# Minibinder mutations against a GreA/GreB family elongation factor

The binder was modelled over a patch of strands, loops and a short helical stretch on a GreA/GreB family elongation factor from Verrucomicrobiota, whose sequence here may represent a single domain. This surface mixes nonpolar and charged side chains with several glycines and prolines. All structures and outcomes were computed, not measured, with each effect reflecting how a predicted interface was rated.

Target sequence: MQKAPLRDAIIAQLHRELDLQKRAAQDARDEATSAESKAEGQYDMRGQEAAYLAEGQARLAAEVAESIAAYQALPLPDFSNDSVAAIGALITLEAKGKRGLYFLGPRHGGLEAQAGDLHFTVVTPSSPLGRQLLGRRVGDVVQLPGRGGPLPHTIVALA

Starting binder, 77 residues in three helices: SEEKKKKVKKIIKEIKRKINRNLKRIFKKYKKDREKILNALRKLITKEVEKRGAKNPDDVMDRLMIYFQIKVDEYLD

Predicted structure:
Amino acid sequence: MQKAPLRDAIIAQLHRELDLQKRAAQDARDEATSAESKAEGQYDMRGQEAAYLAEGQARLAAEVAESIAAYQALPLPDFSNDSVAAIGALITLEAKGKRGLYFLGPRHGGLEAQAGDLHFTVVTPSSPLGRQLLGRRVGDVVQLPGRGGPLPHTIVALA
Amino acid sequence: SEEKKKKVKKIIKEIKRKINRNLKRIFKKYKKDREKILNALRKLITKEVEKRGAKNPDDVMDRLMIYFQIKVDEYLD
């Protein structure tokens, strides 16, 4: 399977998030420096709150930009069903006859992306699910949340 | 069977969209307390699944719980 489209889909989704974060940061900065905010000088509490929010949004945008860089630099090694799961793997999990696709990525877990007909979720090695997946093989069982507690899922494919 | 699969996908997509709009508010309300967040999400998901009348609500619930627990755990990490 060619995995460049999966990485490209992740990057495209991150670019959309980055644009939203940059717009939110610019809107907060504009509020902090607006004529209304600066009318009473450096003691305007509305201007200070807007500046604080702008710093928070800028930090979020920087983290998204770091994620984009990480995915742009991400090697895409080939995996087979005889491999162990590692960063860059597309992992298929199955429970109760239903399958889910998970990409083991270096950053930005929880992100959903789509490449063609493939819908997948990014998970990171630092998360509970990602820690279970790292180093596992097809046939191994991992635990995902369910209504009554952890629900076993089987790794049925690596690509 | 294709009609049934399309209906389930639509229900899941709608519930994801509705709950995601409020997700940051839920995180703030419970101050990153994982168990309180997951309990609140479970209640919201149950309500939305019942409201939409899914024929197999257990499968829909399982898929949504997996999705939101991954999002919560990645956020809290």

The starting design had no reliable placement on the target. Each round mutated the best design so far and was compared with it.

## Round 1: Asp62Asn

Asp62Asn was predicted to be harmful. It removed a negative charge from the binder's third helix while keeping the side chain's size. Neither version settled on the target, so no contact explained the decline.

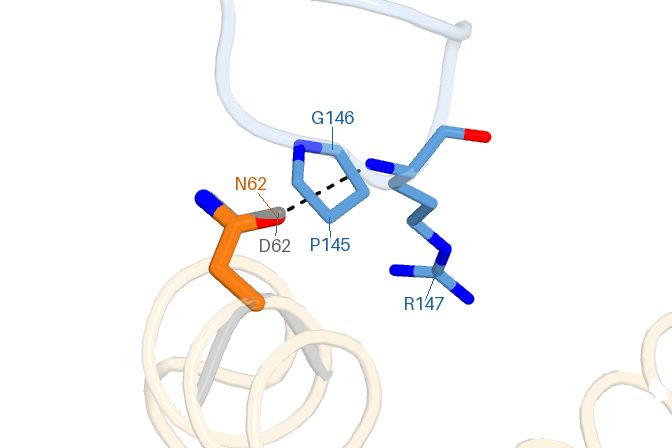
Asp62Asn near target Pro145, Gly146 and Arg147, with the old binder laid onto the new pose and, as in all close-ups, the old side chain gray, the new one orange and target residues blue. Throughout, dashed lines are the polar contacts of just the one model drawn; the description keeps to bonds found in a majority of the models.

## Round 2: Lys71Glu

Lys71Glu was predicted to diminish binding. This charge reversal in the third helix left the binder's placement uncertain, and it was dropped.

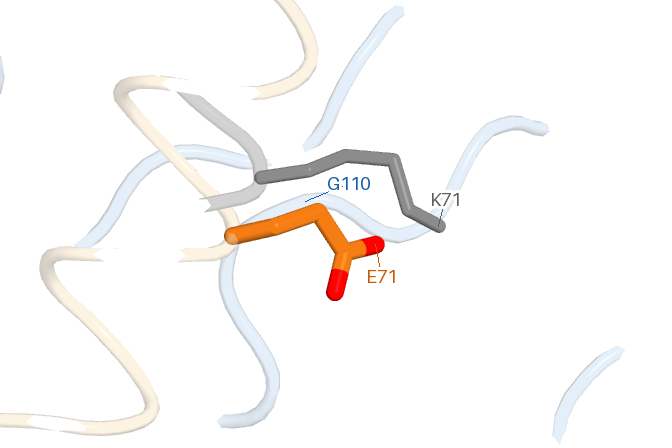
Lys71Glu beside target Gly110.

## Round 3: Asn22Glu + Met61Ala + Gln69Asn + Asp77Gln

Together, Asn22Glu + Met61Ala + Gln69Asn + Asp77Gln were predicted to be harmful. They added a charge to the first helix, shortened two side chains in the third and neutralized the terminal residue's side chain. No dependable interface emerged, and no single mutation could be blamed.

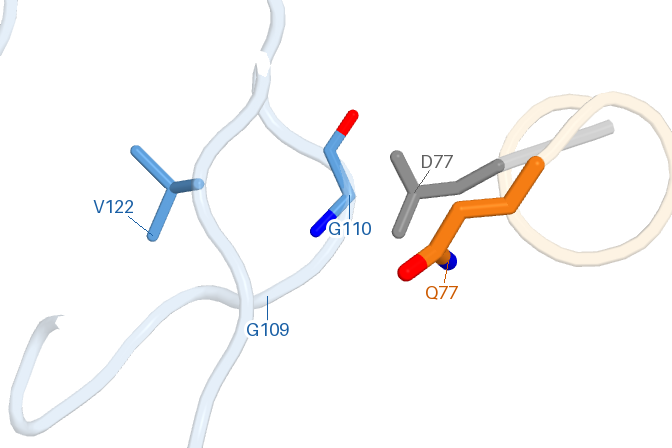
Asp77Gln with target Gly109, Gly110 and Val122, the old binder laid onto the new pose.

## Round 4: Asp73Ile

Predicted binding diminished with Asp73Ile. A branched hydrocarbon replaced an acid late in the third helix, but the binder still found no definite position.

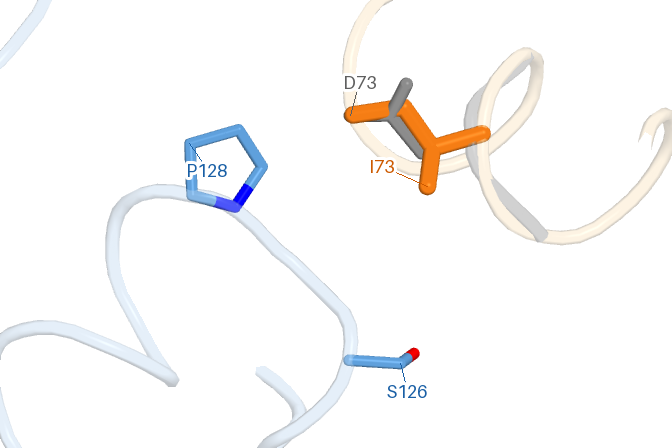
Asp73Ile near target Ser126 and Pro128, the old binder laid onto the new pose.

## Round 5: Lys16Asp

Lys16Asp was predicted to be harmful. It exchanged a long, positive side chain in the first helix for a short, negative one, with no trustworthy contacts before or after.

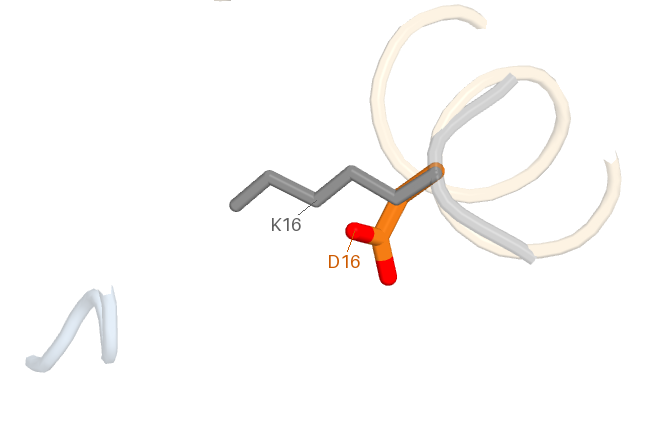
Lys16Asp, with no target residue close enough to draw.

## Round 6: Lys16Arg

Lys16Arg was predicted to diminish binding. Arginine preserved the positive charge, so charge alone could not account for the preference for lysine. The complex remained ill defined.

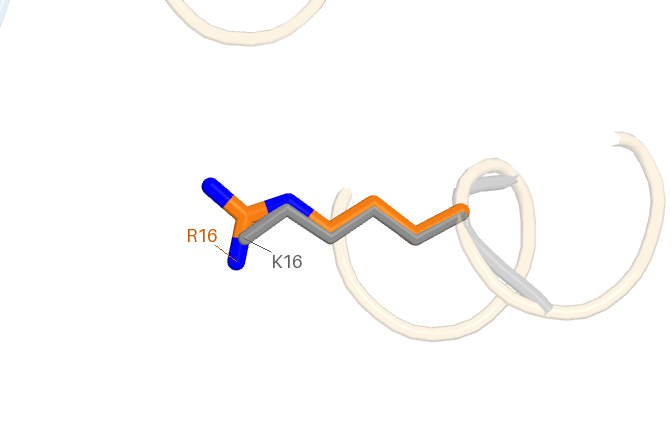
Lys16Arg, with no target residue within drawing range.

## Round 7: Asp58Gln

The prediction for Asp58Gln was a harmful effect. A longer, neutral amide replaced an acid near the start of the third helix, and the binder's position stayed too uncertain to suggest a cause.

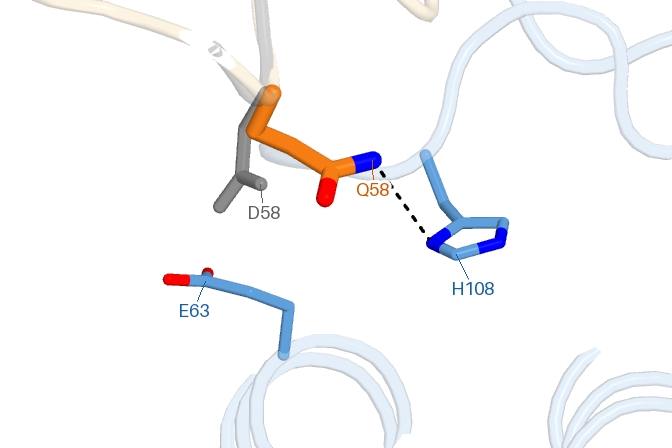
Asp58Gln with target Glu63 and His108, the old binder laid onto the new pose.

## Round 8: Lys16Glu

Lys16Glu was predicted to be harmful. Like aspartate and arginine at this first-helix position, glutamate fell short of lysine, with no stable interface to show why. The starting sequence remained the best design so far.

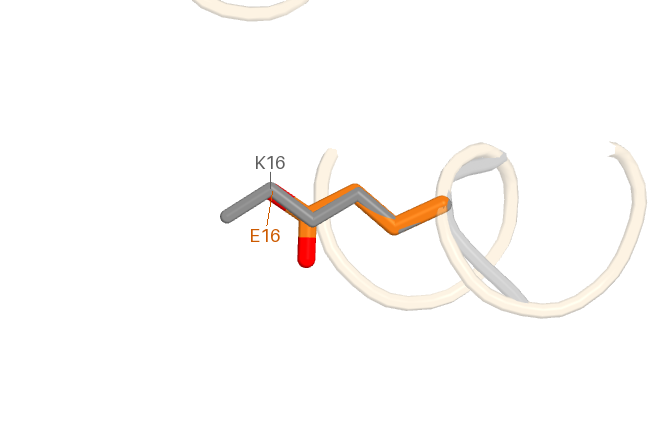
Lys16Glu, with no target residue near enough to show.

## Round 9: Met65Ile

Met65Ile was predicted to boost binding and was carried forward. Where the methionine design had no clear placement, the binder now docked with Ile65, midway along its third helix, resting against target Pro145 and Arg147. Isoleucine is more compact and less flexible than methionine, and it probably offered a firmer nonpolar surface to the proline ring and the arginine's hydrocarbon stem.

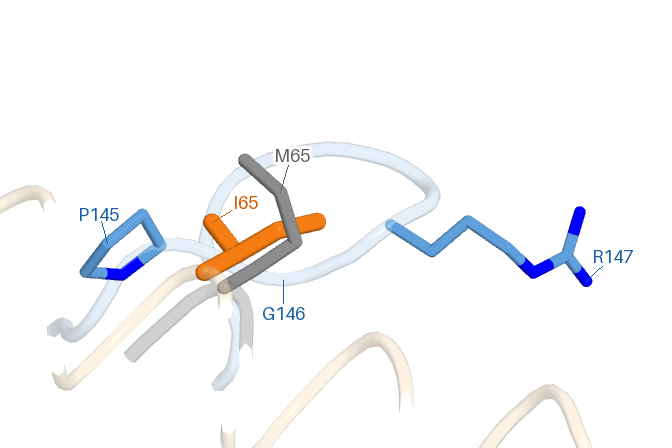
Met65Ile against target Pro145, Gly146 and Arg147.

## Round 10: Arg42Asn + Asp62Lys + Tyr67Leu + Asp77Val

The set Arg42Asn + Asp62Lys + Tyr67Leu + Asp77Val was predicted to be very harmful and was discarded. Beforehand, Arg42 in the binder's second helix had hydrogen-bonded to the backbone of target Gly146. Asp62 had formed a salt bridge with target Lys96, hydrogen-bonded to the Arg147 backbone and touched Leu151. Tyr67 had leaned on target Glu112, and Asp77 had grazed Ser126.

Afterward the binder had no reliable placement. A lysine facing Lys96 could have caused repulsion, but this round could not separate the mutations.

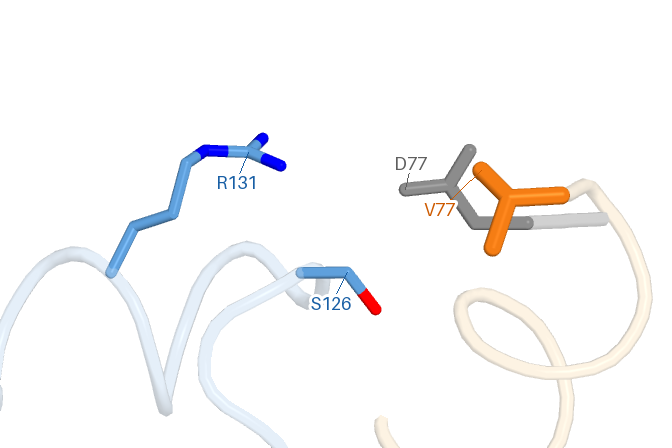
Asp77Val near target Ser126 and Arg131, the variant laid onto the earlier design's pose.

## Round 11: Asp73Gly

Asp73Gly was predicted to diminish binding sharply. Binder Asp73 had lain against target Pro128, and with glycine the whole docking became uncertain. Glycine offers no side chain for that contact and tends to destabilize helices, either of which may have mattered.

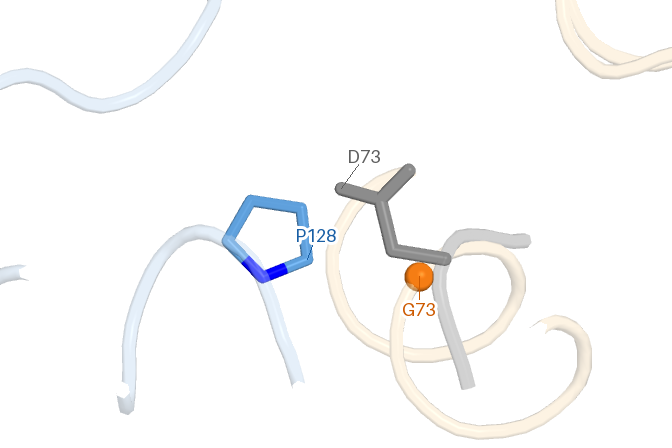
Asp73Gly beside target Pro128.

## Round 12: Asp73Arg

Asp73Arg was predicted to be severely harmful. The defined interface disappeared, including the aspartate's contact with target Pro128. With isoleucine, glycine and arginine all faring worse, the site seemed to suit a short polar or acidic side chain, although the proline contact alone did not explain this.

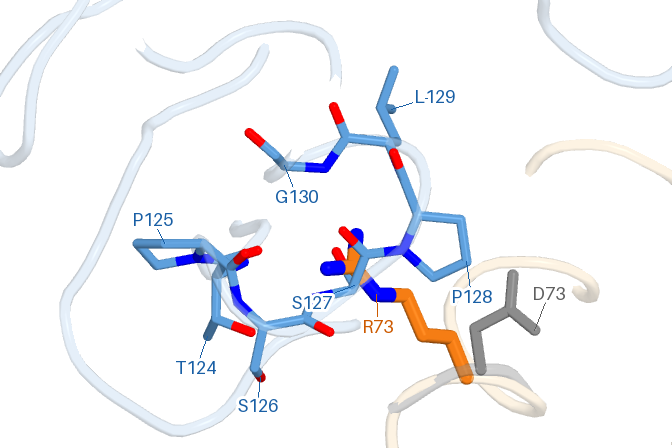
Asp73Arg along the target stretch from Thr124 to Gly130, the variant laid onto the earlier design's pose.

## Round 13: Asp62Phe

Predicted binding diminished greatly with Asp62Phe, and the binder lost its clear placement. A phenyl ring could replace neither the salt bridge to target Lys96 nor the hydrogen bond to the Arg147 backbone, even though Leu151 offered a nonpolar neighbor. Asparagine and the lysine-containing set had also fared worse, suggesting that binder position 62 needed its negative charge.

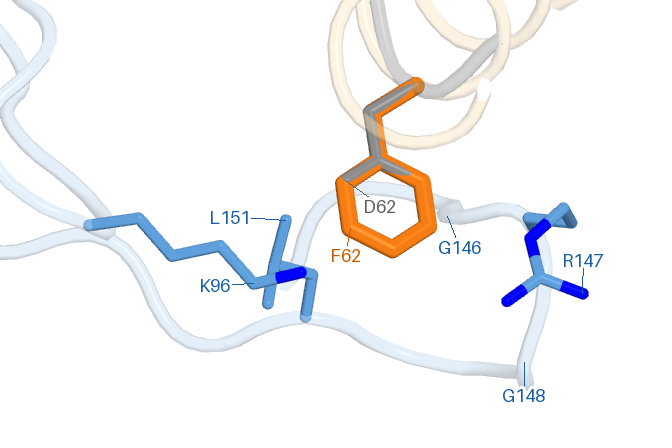
Asp62Phe among target Lys96, Gly146, Arg147, Gly148 and Leu151, the variant laid onto the earlier design's pose.

## Round 14: Ile65Val

Ile65Val was predicted to be harmful, so isoleucine stayed. Valine, one carbon smaller, still met target Pro145 but no longer reached Arg147. The binder also lost the Arg42 hydrogen bond to Gly146, the Asp62 salt bridge to Lys96 and the Ile70 contact with Tyr102. Isoleucine appeared to combine more reach than valine with more rigidity than methionine, helping seat the surrounding interface.

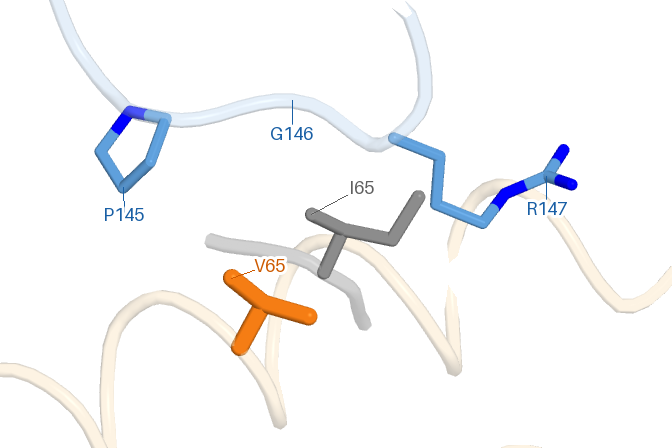
Ile65Val against target Pro145, Gly146 and Arg147.

## Round 15: Arg42Tyr

Arg42Tyr was predicted to diminish binding substantially. Arginine had reached from the second helix to hydrogen-bond with the backbone of target Gly146, whereas the tyrosine variant had no settled position. A rigid ring may have fitted poorly beside this loop, as may the asparagine in round 10 for lack of reach.

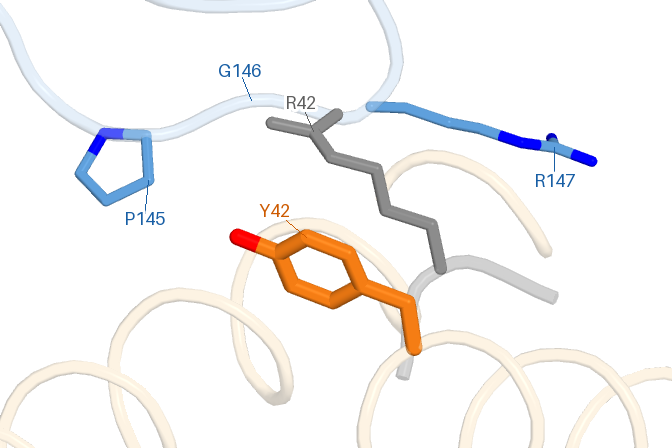
Arg42Tyr near target Pro145, Gly146 and Arg147.

## Round 16: Glu74Asp

Glu74Asp was predicted to boost binding strongly, giving a new best design so far. Near the end of the third helix, glutamate had touched target Gly109, Thr124 and Ser127, hydrogen-bonding to the Thr124 backbone and the Thr124 and Ser127 side chains. The shorter aspartate instead sat against His108 and Gly109 and hydrogen-bonded to the Gly109 backbone.

Elsewhere, binder Asp59 gained a salt bridge to target Lys98, while Ile70 lost contact with Val123 and Leu129. These distant changes suggested that the helix had shifted. The new seating, with a short acid meeting the accessible backbone of a glycine, apparently outweighed the hydrogen bonds given up.

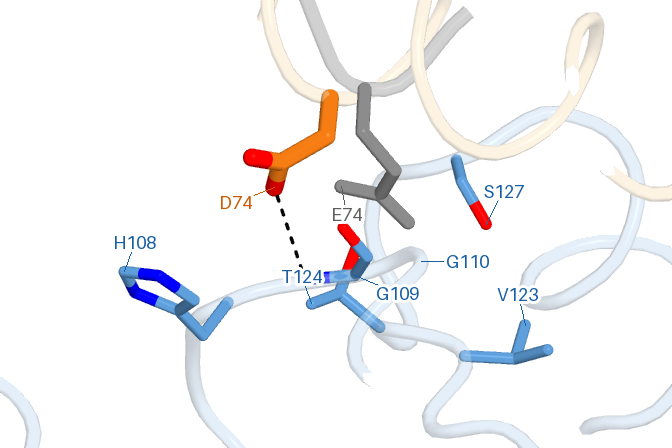
Glu74Asp with target His108, Gly109, Gly110, Val123, Thr124 and Ser127.

## Round 17: Gln69Tyr

Gln69Tyr was predicted to be harmful and was not kept. Both side chains lay against target Pro145 from the third helix. Aromatic rings often pair well with proline, but tyrosine gained no new partner, and the contacts left the decline unexplained.

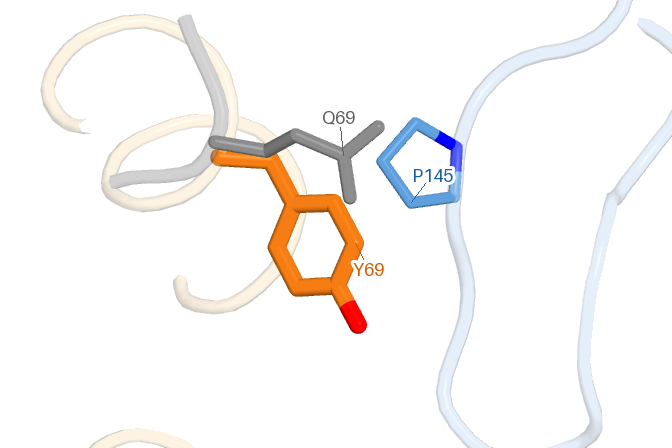
Gln69Tyr beside target Pro145.

## Round 18: Phe27Tyr + Thr46Asp + Glu50Asp + Met61Ser

The combination Phe27Tyr + Thr46Asp + Glu50Asp + Met61Ser was predicted to be helpful, and all four were retained. Position 27 in the first helix had no persistent target contact in either form. In the second helix, Thr46 and Glu50 had likewise lacked steady partners, but both new aspartates formed salt bridges with target Arg147, and Asp46 also pressed against it. In the third helix, Ser61 kept methionine's contact with Arg147 and added a hydrogen bond.

Binder Arg42 lost its hydrogen bond to Gly146, so that bond was evidently dispensable here. Surrounding the target's positive arginine with oxygen atoms plausibly drove the gain, though no mutation could be credited alone.

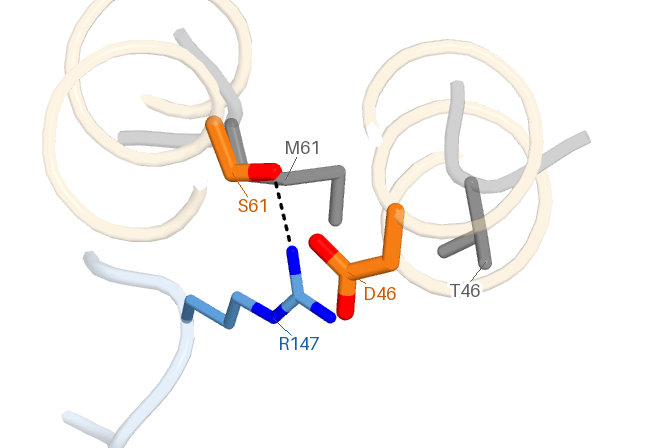
Met61Ser and Thr46Asp around target Arg147.

## Round 19: Asp50Glu

Asp50Glu was predicted to diminish binding, and the reversion was dropped. Despite having the same charge, the longer glutamate lost the salt bridge to target Arg147 and found no lasting partner. Binder Asp46 and Asp58 stopped nestling against Arg147, and Ser61 lost its hydrogen bond to it. The Arg42 bond to Gly146 returned but did not compensate. This isolated a benefit of Asp50, whose shorter side chain probably held the arginine where the other binder residues could meet it.

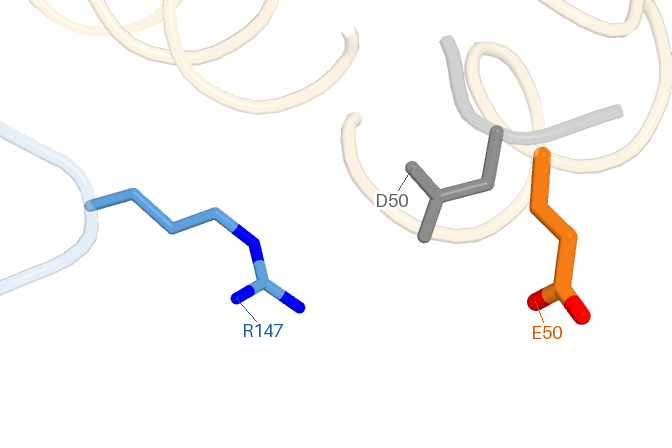
Asp50Glu near target Arg147.

## The resulting design

The best design overall came from round 18 and carried Phe27Tyr + Thr46Asp + Glu50Asp + Met61Ser + Met65Ile + Glu74Asp. It was predicted to bind far better than the start, with a confidently modelled interface.

Final sequence: SEEKKKKVKKIIKEIKRKINRNLKRIYKKYKKDREKILNALRKLIDKEVDKRGAKNPDDVSDRLIIYFQIKVDDYLD

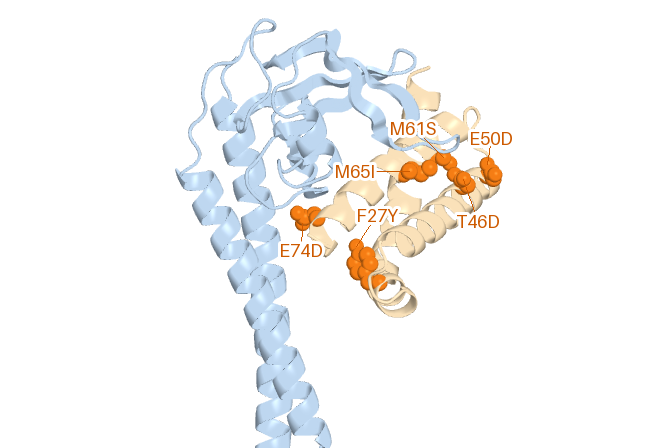
The whole final complex, with the target pale blue, the binder pale orange and side chains that differ from the start as orange spheres.

## What the target wants from a binder

The predictions favored a third helix with a nonpolar middle and polar ends. In the middle, binder Ile65 covered target Pro145, Gly146 and Arg147, with Gln69 also meeting Pro145. Ile66 contacted target Tyr102, Leu144 and Pro145, while Ile70 contacted Tyr102, Gly110, Thr121 and Leu129. Isoleucine beat both methionine and valine at position 65, but positions 66 and 70 were never varied.

On one side, the target's basic residues favored short acids. Binder Asp46, Asp50 and Asp58 formed salt bridges with Arg147, supported by a hydrogen bond from Ser61. Asp59 and Asp62 paired with target Lys96, and Asp62 also bonded to the Arg147 backbone. On the other side, binder Asp73 met Pro128, Asp74 bonded to the Gly109 backbone and Asp77 bonded to Ser126. Binder Lys16 formed a salt bridge with target Glu112, which Tyr67 also touched.

The predictions disfavored removing the charge at binder position 62, replacing Asp73 with glycine or a bulkier residue, and placing tyrosine at 42 or 69. They also argued against treating the two acids as interchangeable, since aspartate was preferred over glutamate at both 50 and 74.